Q: How does the starting design sit on its target, the NACHT C-terminal Alpha/Beta domain-containing protein from Microcoleaceae?

Target: MGTIKPPNILTQTYPLPINIQSLADETNTSAIYQELCTLIYSLALPDTDIPTVSNFAQLKQQIINAKKQLQKPHLALILHDCKPHPPLLTCCRKIADAKLGLHILWITDEPLEAPLRGFPPSQDNLLGVIQNWLEEC

Starting binder: MSKEAEKLKKRLKRRVALLKKSDPHNEELKQMGIFLQILVDIYFSKLSNPKINFEKKEKEFDDYLKAYEEKKEEVEKQ

Backbone model:
Amino acid sequence: MGTIKPPNILTQTYPLPINIQSLADETNTSAIYQELCTLIYSLALPDTDIPTVSNFAQLKQQIINAKKQLQKPHLALILHDCKPHPPLLTCCRKIADAKLGLHILWITDEPLEAPLRGFPPSQDNLLGVIQNWLEEC
Amino acid sequence: MSKEAEKLKKRLKRRVALLKKSDPHNEELKQMGIFLQILVDIYFSKLSNPKINFEKKEKEFDDYLKAYEEKKEEVEKQ
Repeated sequence: MGTIKPPNILTQTYPLPINIQSLADETNTSAIYQELCTLIYSLALPDTDIPTVSNFAQLKQQIINAKKQLQKPHLALILHDCKPHPPLLTCCRKIADAKLGLHILWITDEPLEAPLRGFPPSQDNLLGVIQNWLEEC
Repeated sequence: MSKEAEKLKKRLKRRVALLKKSDPHNEELKQMGIFLQILVDIYFSKLSNPKINFEKKEKEFDDYLKAYEEKKEEVEKQ
């Protein structure tokens, strides 16, 4: 059992683990986009006022602003503690399809269809598979 | 058993919070801190806790923390 090696430095991608339990019962699309924006800004840009968004176009603009402030072309969300459900899946698929450098990995036991990626929380070498995914972004 | 896992998670979260308070300017240290956060948040989640060997997970965290501390010393010698 060797020492865990640190990954190669990610020069293009900002990884962001996010607990999305707050979205477990949320079915309103505008509220889903606002909560994702709130979580991203509060965790990655705590000194920045949290923008208000009500639709995907507004979220897109605020993600572009966040990536600029982080100086990274890719923002990689590692979502956990929420079972995927249809309204949330729809929003996440729209984000993934937009190819705006906002990438989603979901730690869940549920199978996910492309373009969404996921790993179960019980996955052997979970950190390693997350690191490999981050390098693919 | 559940209380022991919660104590372990709280202890590890505090250690990661102290690392983040130092606010390193080195990009590799920043990213290693994010990976320590991933380990705490995901490995010790209540929703992902089915008969997990927490001693092995704590060892993985401690090994990564040791790598972080070694890198920090290397950076501070520059």

A: All structures and outcomes here come from computation, and none is an experimental result. This 78-residue minibinder leads with its second helix, where Gln31, Ile34, Phe35, Ile38, Leu39, Ile42 and Tyr43 face a largely nonpolar stretch of target loops, strands and helix. The following loop lies by target Asp81, and the third helix rests Glu60 and Tyr64 against the target's N-terminal loop.

Q: What comes of Phe35 to Val, Tyr43 to Glu, Ser48 to Ala and Tyr64 to Phe together?

A: The variant ranks far worse, with no reliable placement on the target. In the parent sequence, Phe35, Tyr43 and Tyr64 all meet target Leu127. Shrinking one ring and trading another for a charge plausibly undermines that greasy cluster, though no individual swap can be blamed.

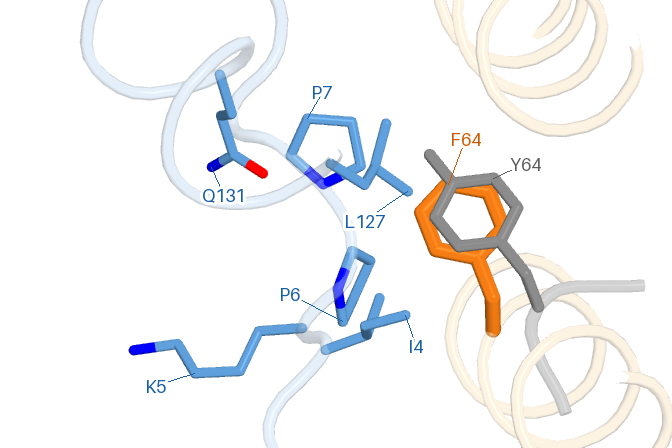
Tyr64 to Phe near target Ile4, Pro6, Pro7 and Leu127, with the old side chain gray, the new one orange and target residues blue. Dashes in these pictures mark polar contacts in a single prediction; the text goes by what most predictions agree on, which may be fewer bonds.

Q: What about Glu60 to His, in the third helix?

A: It is predicted to be harmless, with no real gain. Histidine leans on target Ile4 as glutamate does. Binder Tyr43 and Ser45 lose hydrogen bonds to the target while binder Ile42 picks up target Ile78, and the parent sequence stays.

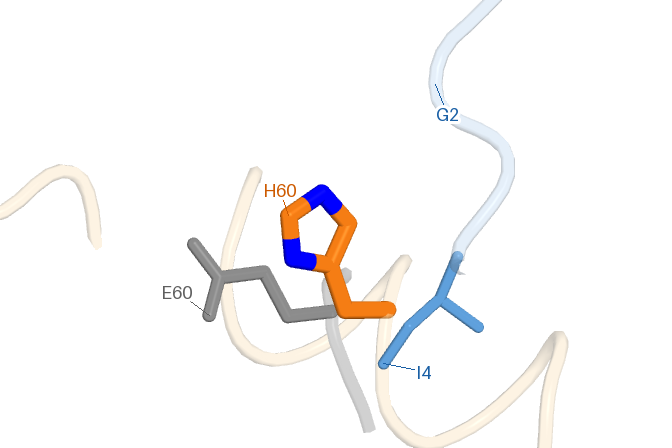
Glu60 to His beside target Gly2 and Ile4.

Q: And Asp23 to Ala?

A: The ranking is essentially unchanged. Neither side chain at this binder loop position keeps in touch with the target, so the charge seems to matter little. The swap is not kept.

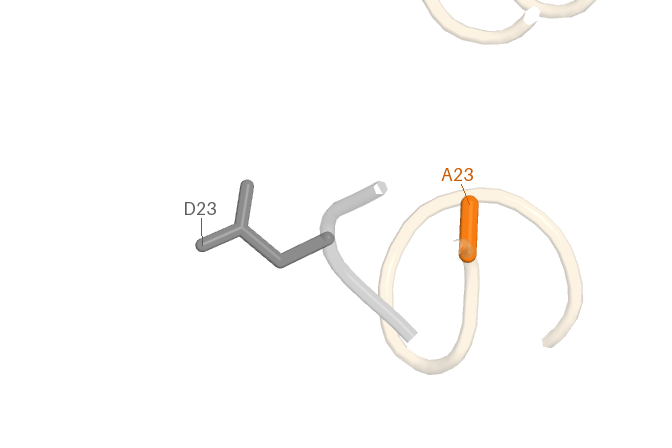
Asp23 to Ala, with the old binder laid onto the new pose and no target residue close enough to draw.

Q: How does Gln31 to Phe fare?

A: It scores below the parent sequence. Glutamine, in the second helix, lies against target Ile9 and Leu10 and hydrogen-bonds to the Leu10 backbone. The ring reaches Leu10 and Pro15 but cannot form that bond, and binder Ile34 loses its hold on target Pro15. Added nonpolar bulk seems a poor trade here.

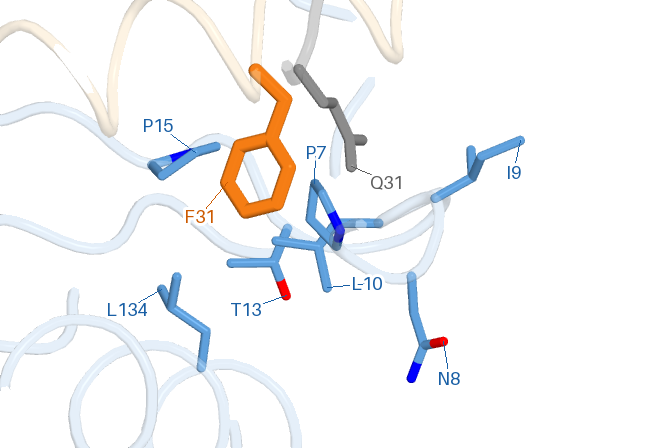
Gln31 to Phe near target Ile9, Leu10 and Pro15.

Q: What happens with Leu47 to Met, Ser48 to Ala, Phe54 to Met and Glu60 to His?

A: The modelled interface improves, and this becomes the parent sequence. The binder shifts: where Leu47 meets target Asp81, Met47 lies on target Pro121 and forms a backbone hydrogen bond with Ser122. Binder Asn49 bonds backbone to backbone with target Pro121, and binder Pro50 settles on target Ser122. Ala48 only grazes the target, Met54 has no lasting contact, and His60 stays on target Ile4. The new loop pairing may explain the gain, but the swaps share the credit.

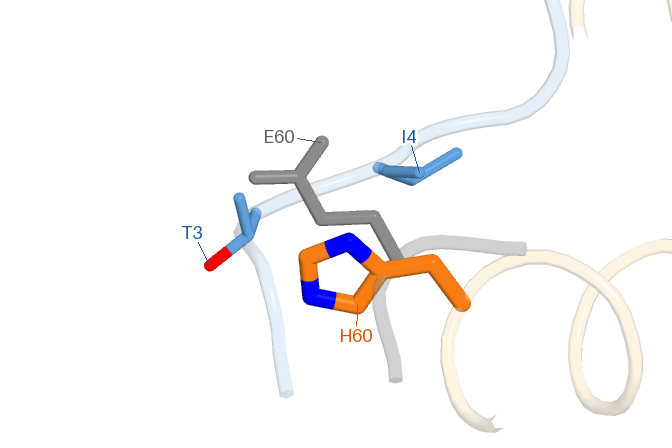
Glu60 to His beside target Thr3 and Ile4.

Q: From there, what do Leu39 to Phe and Met47 to Lys do?

A: The pair ranks better, and both are carried forward. Phe39, in the second helix, covers target Leu127 as leucine does. Lys47 only brushes target Pro121 and Ser122, giving up methionine's backbone bond, while binder Asn49 gains a hydrogen bond to the target Gln123 backbone. Lysine may suit a partly exposed loop position, but the contacts offer no clear explanation.

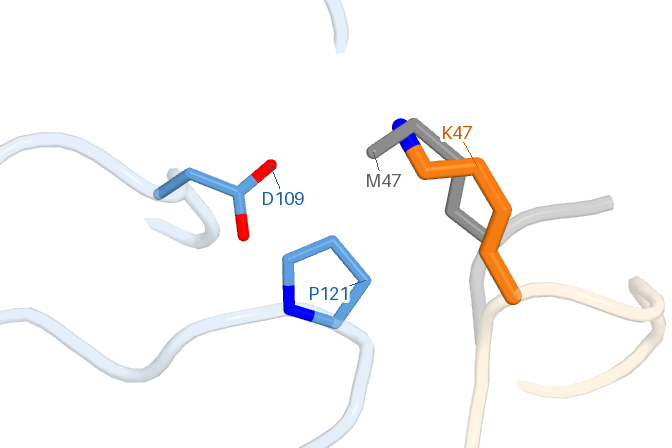
Met47 to Lys near target Asp109 and Pro121.

Q: How about Ile34 to Val?

A: This swap is predicted to be harmful. In the parent sequence, this second-helix isoleucine rests on target Tyr14 and Pro15. Valine, one carbon smaller, touches Pro15 and Pro17 but misses Tyr14, which suggests that the extra reach toward the tyrosine is useful.

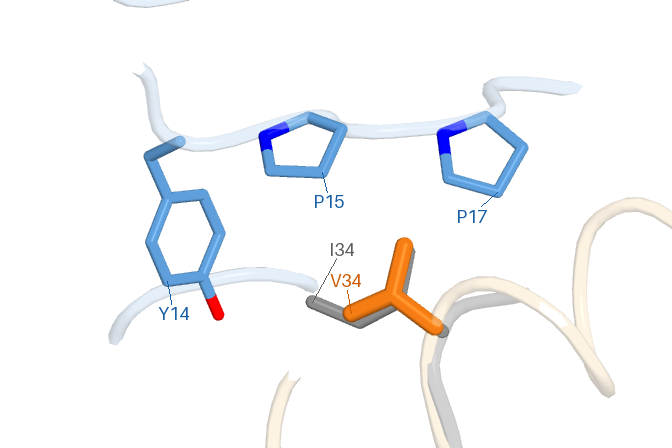
Ile34 to Val against target Tyr14, Pro15 and Pro17.

Q: And Ile38 to Met, a turn further along the helix?

A: The modelled interface deteriorates. Isoleucine sits on the target's strand residues Pro17 and Ile78. Methionine keeps Pro17 but exchanges Ile78 for the helical Leu127 and Ile130, and binder Gln37 comes away from target Pro17. A compact, branched side chain probably fits these strands better than a long, flexible one.

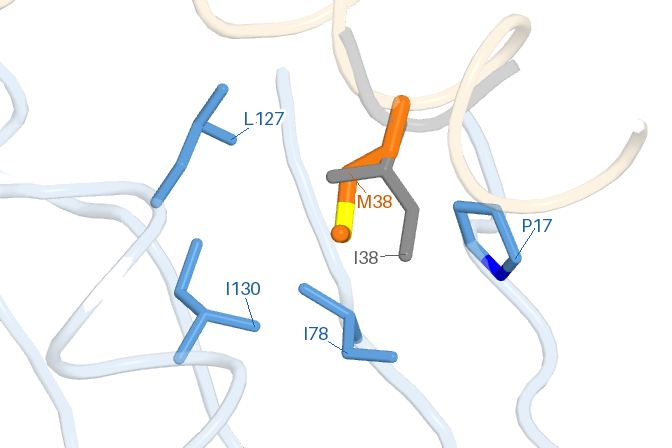
Ile38 to Met among target Pro17, Ile78, Leu127 and Ile130.

Q: What is the result of Met32 to Tyr, Tyr43 to Met, Ala48 to Met and Tyr64 to Gln?

A: The variant scores far below the parent sequence, and its position on the target is uncertain. It removes the rings of Tyr43, on target Leu127, and Tyr64, on target Pro6 and Pro7, while adding bulk at two positions with little or no contact. Losing the rings is a plausible cause, though the effects cannot be separated.

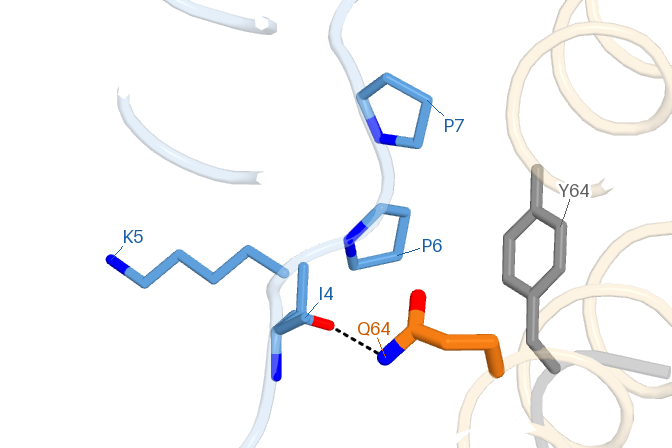
Tyr64 to Gln near target Ile4, Pro6 and Pro7.

Q: What does Lys46 to Pro do?

A: It is predicted to be helpful and joins the parent sequence. Neither residue has a lasting target contact, and binder Asn49 even loses its bond to target Gln123, so contacts do not account for the gain. Proline restricts the backbone and may hold this binder loop in a useful shape.

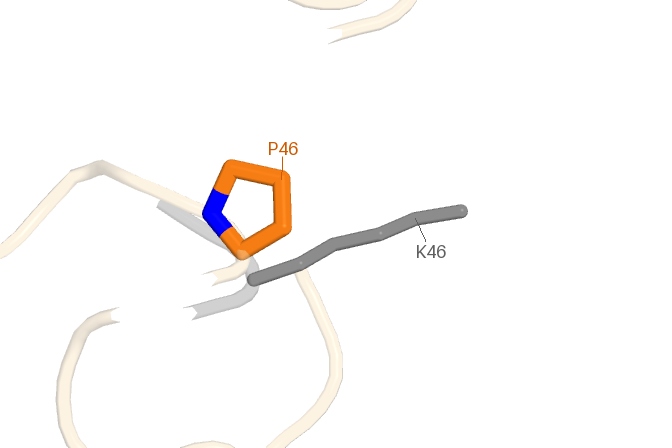
Lys46 to Pro, with no target residue near enough to be shown.

Q: How does Gln31 to Thr compare?

A: It ranks worse. Threonine keeps target Ile9, Leu10 and the hydrogen bond to the Leu10 backbone, and adds Pro7, while binder Asp41 slips off target His80. The bond alone is apparently not enough. Glutamine's length may let the helix sit better, and threonine is generally less comfortable in a helix.

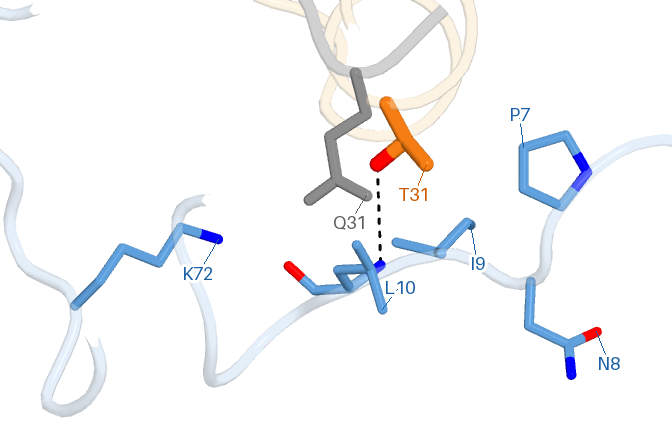
Gln31 to Thr beside target Pro7, Ile9 and Leu10.

Q: And Gln31 to Thr combined with Glu4 to Ala?

A: This too scores below the parent sequence. Position 4, in the binder's first helix, makes no regular target contact either way. Thr31 here touches target Pro7 and Leu10 but lacks Ile9 and the hydrogen bond, and binder Phe35 moves from target Leu127 to Leu134. Since threonine is harmful alone, it is the likelier cause.

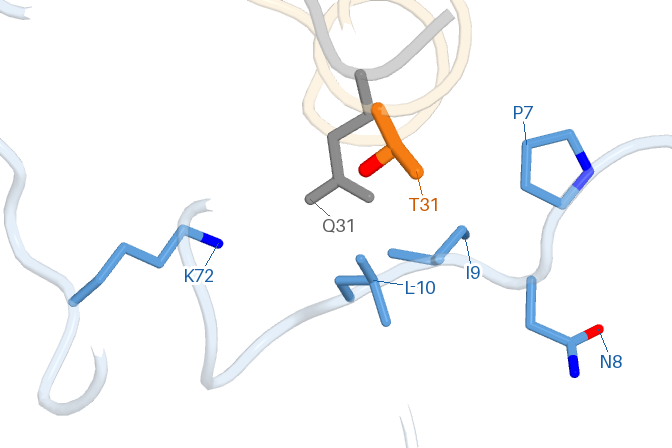
Gln31 to Thr near target Pro7, Asn8, Ile9 and Leu10.

Q: What if Phe39 goes back to Leu?

A: The variant scores level with the parent sequence, which keeps Phe39. Both side chains cover target Leu127, so an aromatic ring seems optional here. This hints that Lys47 supplies more of the earlier pair's gain, although Pro46 has since changed the setting.

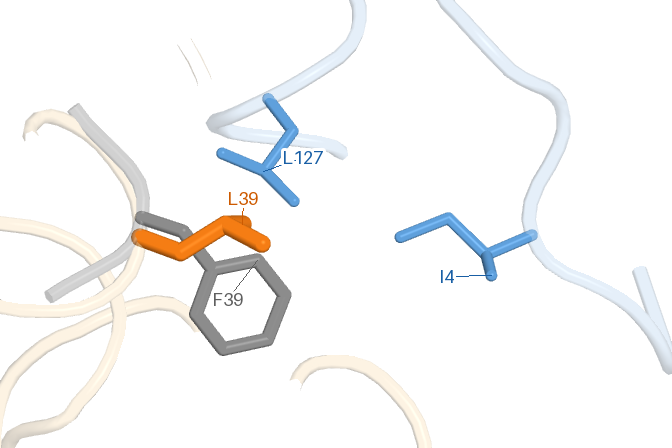
Phe39 to Leu near target Ile4 and Leu127.

Q: What follows from Gln31 to Glu, Ile38 to Glu, Ala48 to Asp and Asp63 to Glu?

A: Together they are predicted to be very harmful, and no dependable binding arrangement emerges. Three negative charges replace neutral residues, including the glutamine at target Leu10 and the isoleucine on target Pro17 and Ile78, while Asp63 has no regular contact to lose. Burying a carboxylate among nonpolar groups is costly, making Glu38 a suspect, though it is not examined alone.

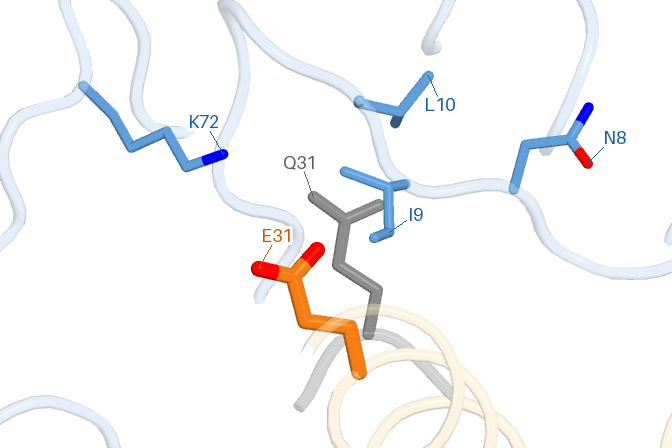
Gln31 to Glu near target Ile9, Leu10 and Lys72.

Q: What about Ile42 to Ala?

A: The modelled interface deteriorates sharply. Late in the second helix, isoleucine fills a patch formed by target Ile78, His80 and Ile107. Alanine reaches none of these and touches target Leu126 instead, and binder Asn49 loses its backbone bond to target Pro121. A new hydrogen bond from binder Asp41 to target His80 does not compensate, so filling this patch looks essential.

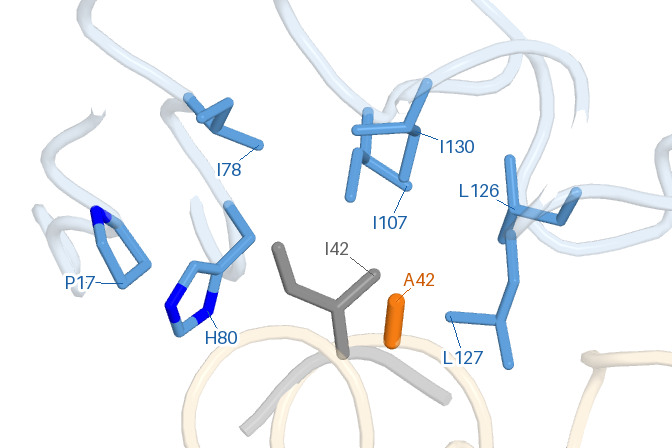
Ile42 to Ala among target Ile78, His80, Ile107 and Leu126.

Q: And Ile42 to Val with Lys47 to Glu, Ala48 to Asn and Asn49 to Ala?

A: The variant ranks far worse, and the binder shifts. Val42 leaves isoleucine's patch for target Leu126 and Ile130, and Glu47 skims target Pro121 and the like-charged Asp81. Asn48 gains a hydrogen bond to the target Pro121 backbone, but Ala49 loses its own, and binder Pro50 leaves target Ser122. The result fits a need for bulk at position 42, though the loop swaps may contribute.

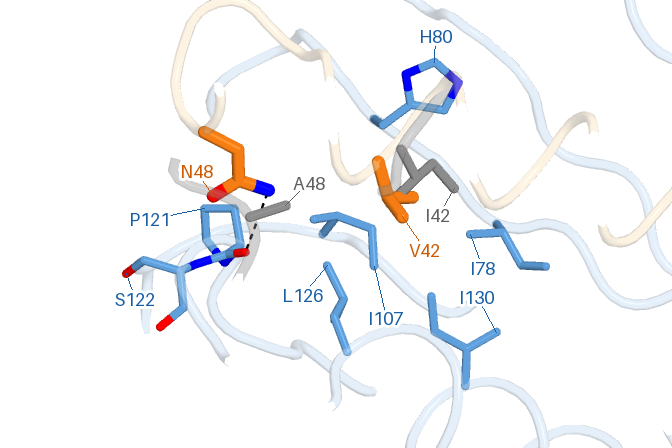
Ile42 to Val and Ala48 to Asn, with target Ile78, His80, Ile107, Pro121, Leu126 and Ile130.

Q: Which design comes out best overall?

A: The one completed by Lys46 to Pro, which also carries Leu39 to Phe, Leu47 to Lys, Ser48 to Ala, Phe54 to Met and Glu60 to His. It ranks far better than the start and has a confidently predicted interface.

Final binder: MSKEAEKLKKRLKRRVALLKKSDPHNEELKQMGIFLQIFVDIYFSPKANPKINMEKKEKHFDDYLKAYEEKKEEVEKQ

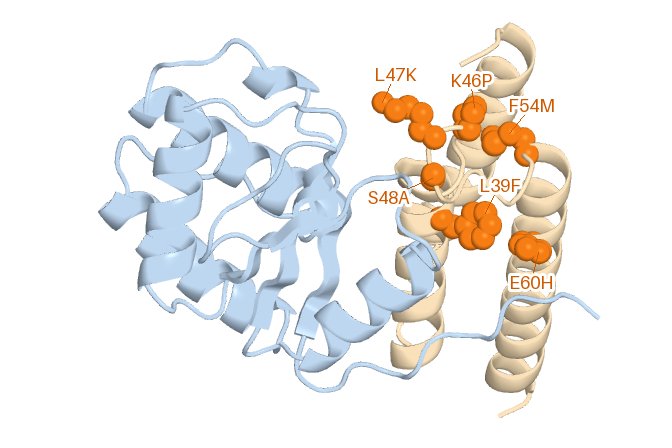
The whole final complex, with the target pale blue, the binder pale orange and side chains that differ from the start as orange spheres.

Q: What does this target want from a binder?

A: The predictions favor a helix with closely fitted nonpolar side chains: Ile42 on target Ile78, His80 and Ile107, Ile38 on target Pro17 and Ile78, and Ile34 on target Tyr14 and Pro15. Gln31 is preferred at the target Leu10 backbone, and either Leu or Phe at position 39 serves against target Leu127. The rings of binder Phe35, Tyr43 and Tyr64, over target Pro6, Pro7 and Leu127, look worth keeping, though they change only in combinations.

Beyond the helix, the predictions favor a loop carrying Pro46 and Lys47, with the Asn49 backbone paired to target Pro121. Salt bridges from binder Glu27 to target Lys72 and binder Lys51 to target Asp124 flank the modelled interface. The changes to avoid are smaller residues at binder positions 34 and 42, methionine at 38, phenylalanine or threonine at 31 and, more tentatively, acidic side chains on the nonpolar face.